# Shaping a minibinder for pyridoxamine 5'-phosphate oxidase

A phenylalanine sits amid the greasy side chains of one helix in our target, pyridoxamine 5'-phosphate oxidase from Arthrobacter, and an 80-residue minibinder is modelled around it. Every structure and outcome here comes from computation, not measurement, and real binding may differ.

The target sequence: MLTNEDSATEDLNKVLTIINSHRICMFTTQGPDGLLSHPMTVAKVEDSGELWFLSSAGTSPVEQAQLAPEVNLSFAGKDQWLSLHGQAAVITSEAKARELWNPAAAAFYPDGPESKELVLIRVRPDGAQYWESPGGVLATVFKWAKARISGERIDAGESGTVDL

The starting binder: GEEEKQELLEELAEFVFNFTEKQVEKALANGASESYIEYLIQLGTDYLDVVEELGAYKEVIKKYADKFKELKAKAKAALQ

A model of the two together, with the target as the first chain:
Amino acid sequence: MLTNEDSATEDLNKVLTIINSHRICMFTTQGPDGLLSHPMTVAKVEDSGELWFLSSAGTSPVEQAQLAPEVNLSFAGKDQWLSLHGQAAVITSEAKARELWNPAAAAFYPDGPESKELVLIRVRPDGAQYWESPGGVLATVFKWAKARISGERIDAGESGTVDL
Amino acid sequence: GEEEKQELLEELAEFVFNFTEKQVEKALANGASESYIEYLIQLGTDYLDVVEELGAYKEVIKKYADKFKELKAKAKAALQ
């Protein structure tokens, strides 16, 4: 039996699923001539919704996020779209860089997680909104229904908003 | 139980049809192509087939198959 708490958990799980399915987002910061967007790869999304990026000191998104930490991250796939807004922090931590390390990072940072130019961006989300195509909605509803038949609702509609 | 399963399957068939009908109505109102309308109806009937594969009673499947036939005829008339 689904409750209001179960619906909120389902929306958060949907947001996390979209992020994990669409590794590259458009990361929007406040630049000198207006809002600017850069493609950035999510290194990790935590169960809390916090997101981590590996980046380089002195680049536009890093400098802009330090000056104006309100950011927007947009994810777009064939059947799903997500807009997430929140607060960015630029962090230097070799320990966290090692935790987040992956083969793609090695191509950009050959000195490894101790690279001097390497910084991390942590985004603490304030909220998110997502959309699904008609096929995506039906697939989600049937996934829920099949699980309920086998052992035991998505009100997976058209869009949802999650406060994080 | 089997009774609870059949209630779920009937609700699912109803959802598939109502959702498809709303999508077709929106698409027609927005001037979508005939091929997109056909895609929406086919998508809905494909999922009604899944409800049948999951074991819904044949009476439920026939009820919604007939409703899909009506929707298809209505959409064809609207596209002319």

That phenylalanine is the target's F142, and the binder's first two helices lie along the stretch containing it. Swaps are always in the binder, and residues numbered above 80 are always the target's. Each candidate is made from the current lead, the best design so far, and compared with it.

## Around the target's proline and tryptophans

F19, in binder helix 1, rests against the target's P134, V137 and L138. Does binding get worse or better with F19Y? Most likely neither, by the prediction. Tyrosine keeps the same partners, so its hydroxyl seems to add little, and the starting design remains the current lead.

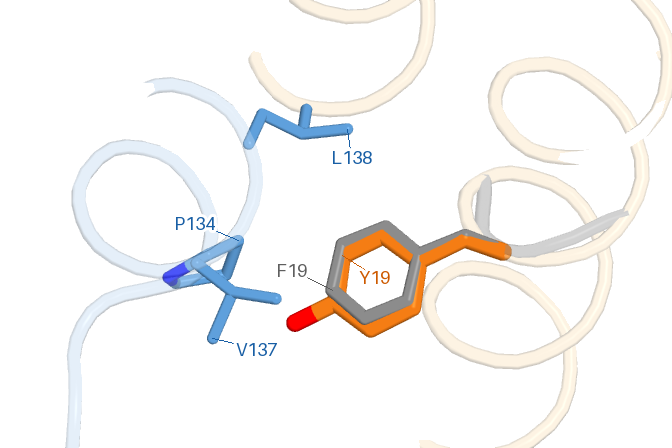
F19Y beside P134, V137 and L138, with the old side chain gray, the new one orange and the target's residues blue. Dashes in these pictures mark polar contacts in a single prediction; the text counts only contacts that most of the models share.

Y36, in helix 2, only grazes P134. Is the binder improved by Y36F? It appears so in the model, and the swap is kept. The ring now lies against the target's strand residues W81 and W131, while binder N30 gains a hydrogen bond to the backbone of Y130. Shedding the hydroxyl may let the ring settle against the tryptophans without burying a polar group.

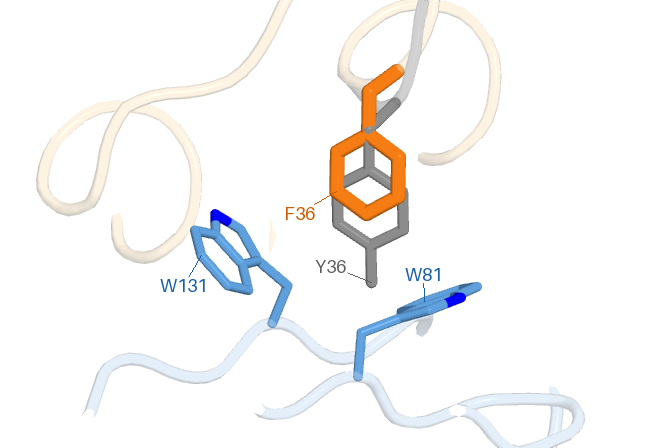
Y36F with the target's W81 and W131.

L9, in helix 1, touches I149, and F36 has its tryptophans. Would a candidate with L9F and F36L improve on the current lead? No, a large setback is predicted, with no reliable placement of the binder. Leucine may cover the tryptophans poorly, or phenylalanine may crowd position 9; the pair cannot be separated.

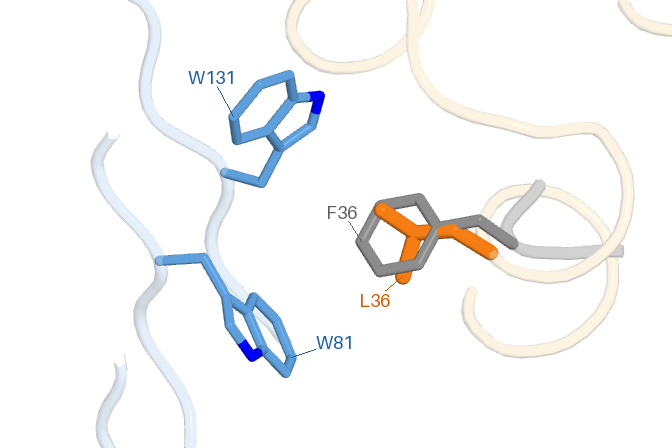
F36L near the target's W81 and W131.

## Along the target's greasy helix

V16, in helix 1, meets L138 and F142. Could V16E weaken the interaction? Yes, it is expected to weaken it greatly. Glutamate still reaches L138 but loses F142, and a charge is probably costly in such oily surroundings.

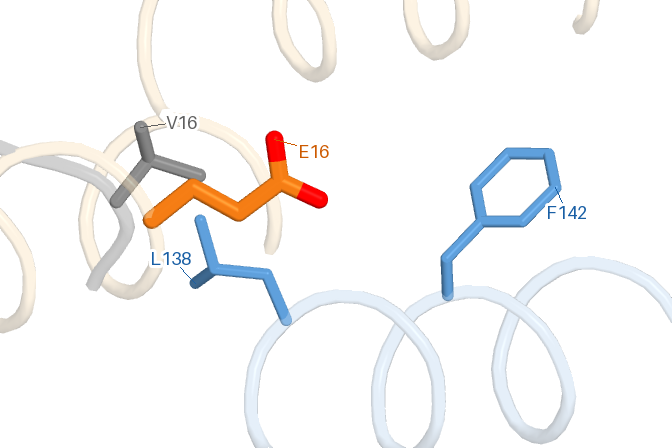
V16E with the target's L138 and F142.

In the current lead, F19 touches P134 and V137. Is binding worse or better with F19L? Better, the model suggests, so leucine stays. It holds both partners and regains L138, while binder Q23 reaches E132 and S133, and N30 reaches Q129. A smaller, branched side chain may fit here more snugly than either aromatic ring.

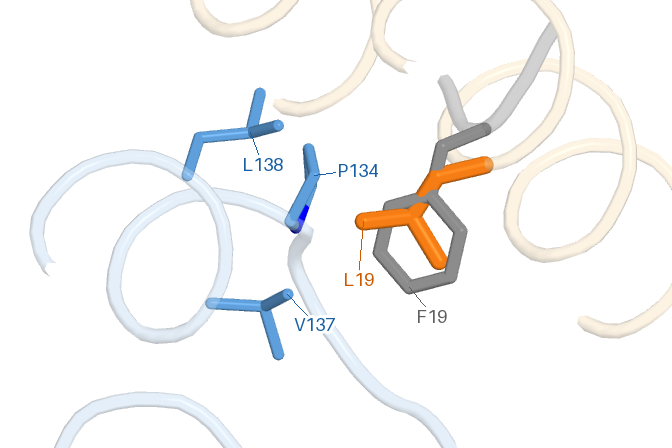
F19L among the target's P134, V137 and L138.

Binder G31, in a loop, hydrogen-bonds through its backbone to W131, and Y47, in helix 2, covers L138, A139 and F142. Do G31Y and Y47F improve the binder? It appears not; predicted binding hardly changes, and neither is kept. F47 retains the same partners, suggesting that the ring does the work. Y31 only brushes Q129, but N30 takes over the backbone bond to W131.

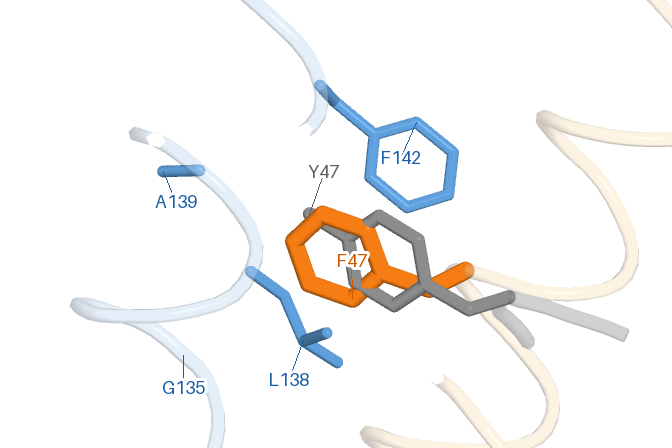
Y47F with the target's G135, L138, A139 and F142.

## Beside the loop leading into that helix

L40, in helix 2, touches the target's loop residue S133. Would L40I give us a better binder? No, it is computed to be a lateral change, so leucine remains. Isoleucine touches S133 and also P134, but rearranging a similar greasy side chain apparently gains little.

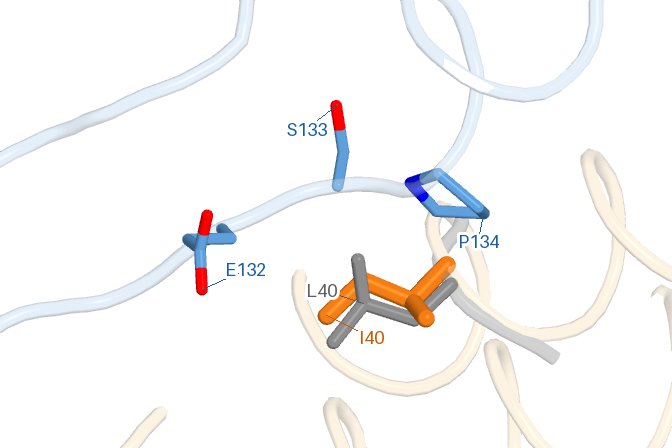
L40I beside the target's E132, S133 and P134.

V16 lies against L138 and F142, and L43, in helix 2, against P134. Could V16M with L43P weaken the interaction? Unlikely; the pair is predicted to strengthen it, and both swaps are carried forward. M16 keeps valine's partners, P43 meets P134 and G135, and binder Y39 gains W81, although L19 loses L138 and Q23 loses S133. Proline usually strains a helix, but here its compact ring may allow a closer approach. Flexible methionine may also fit better, so neither earns the credit alone.

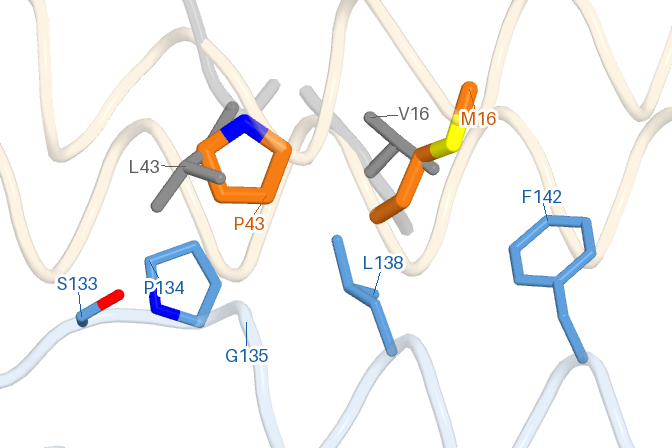
L43P and V16M with the target's S133, P134, G135, L138 and F142.

F36 sits against W81 and W131, and L40 against S133. Does binding get worse or better with F36W and L40I? Much worse, according to the prediction. W36 keeps both tryptophans and I40 shifts to P134, but distant contacts disappear: binder L8 with I149, and L12 with F142. Since L40I alone was harmless in an earlier lead, the bulkier ring is the likelier cause, perhaps by tilting the binder.

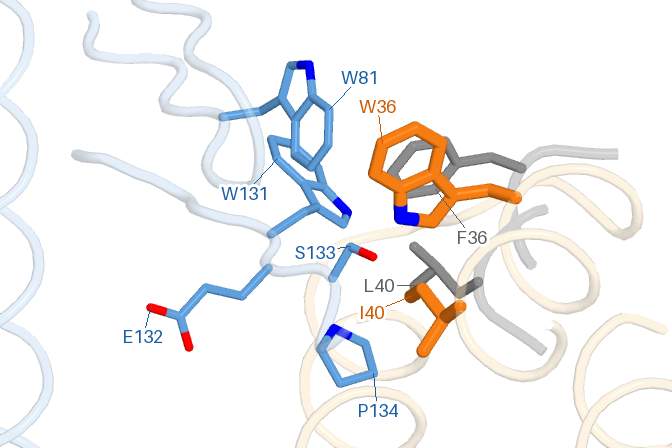
F36W and L40I with the target's W81, W131, E132, S133 and P134.

## The flanks of the interface

In helix 1, L8 touches I149, while Q23 touches E132 and P134. Is the binder improved by L8Y and Q23H? It appears not; the modelled result is about the same, and the current lead stands. Y8 adds A145 and R148, and H23 adds S133, but L12 loses A145 and P43 loses P134. Gains and losses may simply cancel.

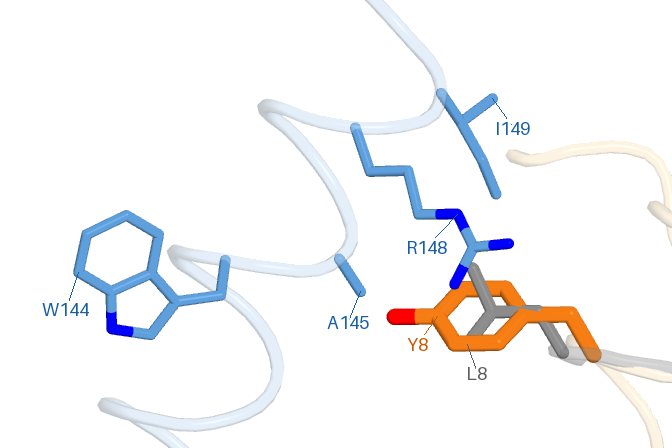
L8Y with the target's W144, A145, R148 and I149.

K26, in helix 1, forms a salt bridge with the target's D11 and leans on Y130, while P43 meets P134 and G135. Would K26Q with P43L improve on the current lead? No, the model predicts a setback. Q26 keeps Y130 and hydrogen-bonds to E132, but gives up the salt bridge. L43 loses G135, M16 loses F142, and Y39 loses W81. The missing charge, the bulkier residue at 43, or both could be responsible.

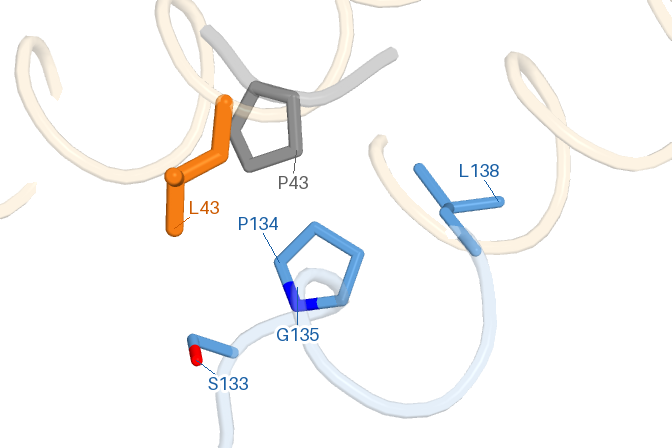
P43L beside the target's S133, P134, G135 and L138.

Binder E2 sits near the like-charged D163. N30, also in helix 1, touches Q129 and W131 and hydrogen-bonds to the backbone of Y130. Could E2Q with N30W weaken the interaction? Yes, severely by the prediction, which finds no convincing bound arrangement. Removing a repulsion should be benign, so suspicion falls on replacing a small hydrogen-bonding side chain with a large ring, though this is not tested alone.

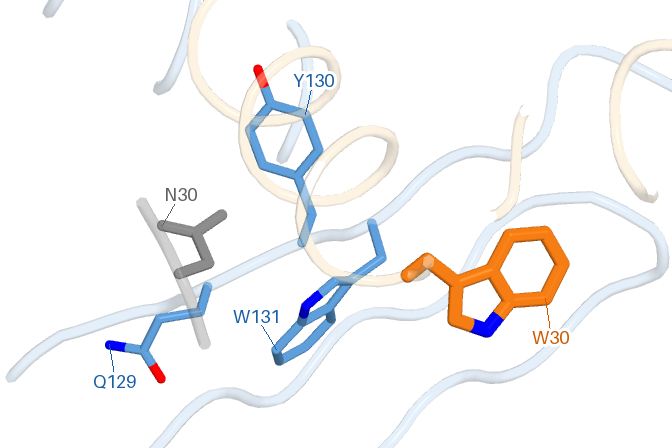
N30W, overlaid on the earlier design's pose, with the target's Q129, Y130 and W131.

## From the target's helix back to its strand

L54, in helix 2, reaches K146 and I149. Is binding worse or better with L54V? Far worse, the model suggests. Valine merely skims K146 and S150, and both L12 and M16 lose F142. Leucine's reach probably helps seat this end of the binder.

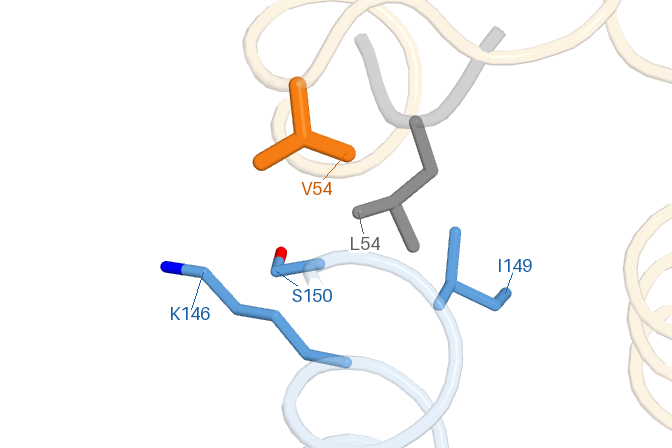
L54V with the target's K146, I149 and S150.

In helix 1, L8 touches I149, and F15 spans V137, L138 and V141. Do L8F and F15E improve the binder? It appears not; predicted binding worsens sharply. F8 moves to W144 and R148, while E15 makes no lasting contact. A ring at position 8 was tolerated alongside Q23H, so stripping the greasy patch of F15's cover seems the greater harm.

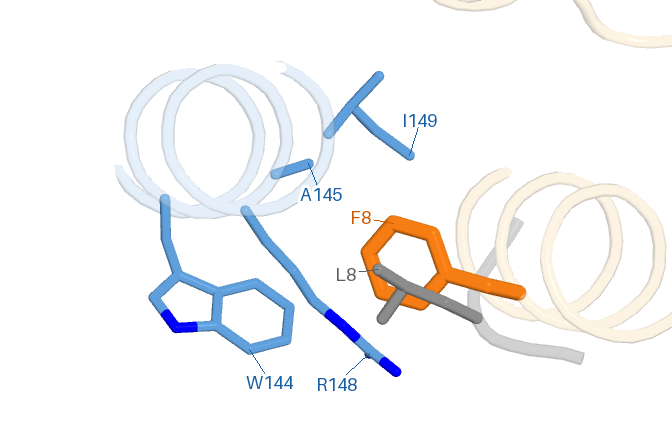
L8F with the target's W144, A145, R148 and I149.

T20, in helix 1, makes only glancing contact with P134. Would T20K give us a better binder? No, a large setback is computed, with no trustworthy pose. So light a contact does not explain this, though a long, charged side chain may not fit beside the nonpolar core.

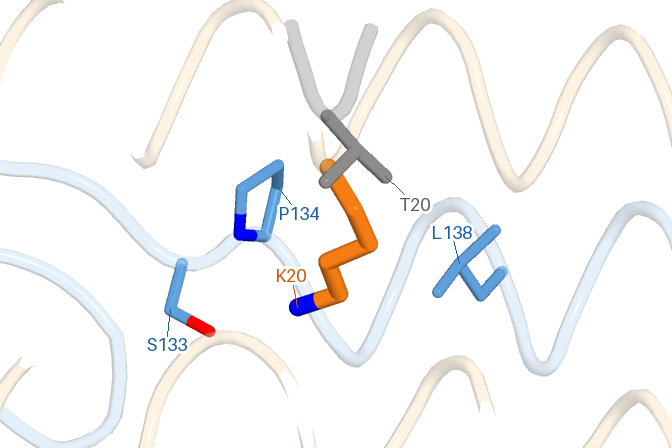
T20K near the target's S133, P134 and L138.

N30 lies along Q129, Y130 and W131, and L40 touches S133. Could N30P with L40P weaken the interaction? Yes, it is expected to do so drastically, and the binder finds no dependable position. Proline cannot supply asparagine's side-chain hydrogen bond, and either swap could distort its helix, even though position 43 accepts one.

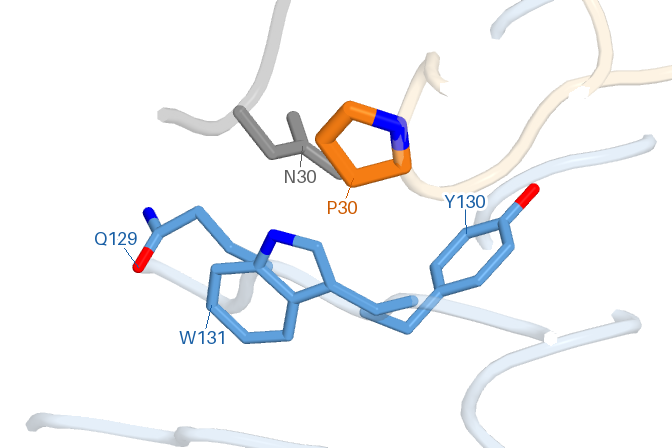
N30P, overlaid on the earlier design's pose, with the target's Q129, Y130 and W131.

## What this target wants

The best design carries V16M, F19L, Y36F and L43P. It is predicted to bind far better than the start, with a confidently modelled interface.

Its sequence: GEEEKQELLEELAEFMFNLTEKQVEKALANGASESFIEYLIQPGTDYLDVVEELGAYKEVIKKYADKFKELKAKAKAALQ

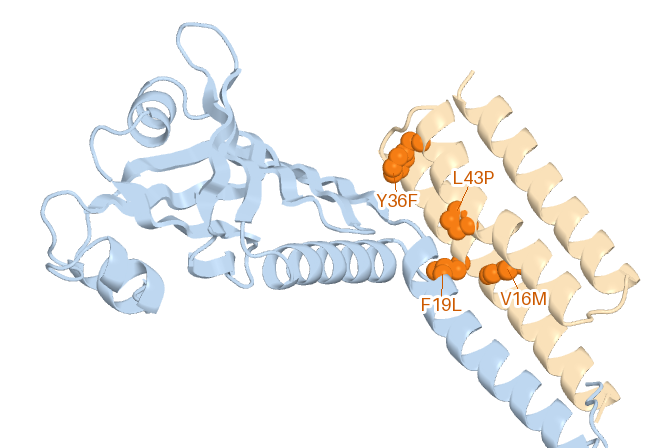
The final complex, with the target pale blue, the binder pale orange and side chains that differ from the start as orange spheres.

The predictions favor nonpolar cover along the target's helix from P134 to I149. Binder L12, M16, Y47, V50 and V51 surround F142, F15 covers V137, L138 and V141, and leucine suits position 19 better than an aromatic ring. Position 54 appears to need leucine's reach, and proline at 43 fares well together with M16.

At the target's strands, the predictions favor phenylalanine at 36 against W81 and W131, and support keeping N30's hydrogen bond to Y130 and K26's salt bridge to the target's D11. Tyrosine at 8, histidine at 23, tyrosine at 31, isoleucine at 40 and phenylalanine at 47 appear in candidates that neither gain nor lose.

The clearest things to avoid are glutamate at 16, lysine at 20 and valine at 54. Paired swaps also caution against a charge at 15, leucine or tryptophan at 36, tryptophan at 30, and proline at 30 or 40. Throughout, the models seem to reward a side chain that fits its spot without unseating the rest of the binder.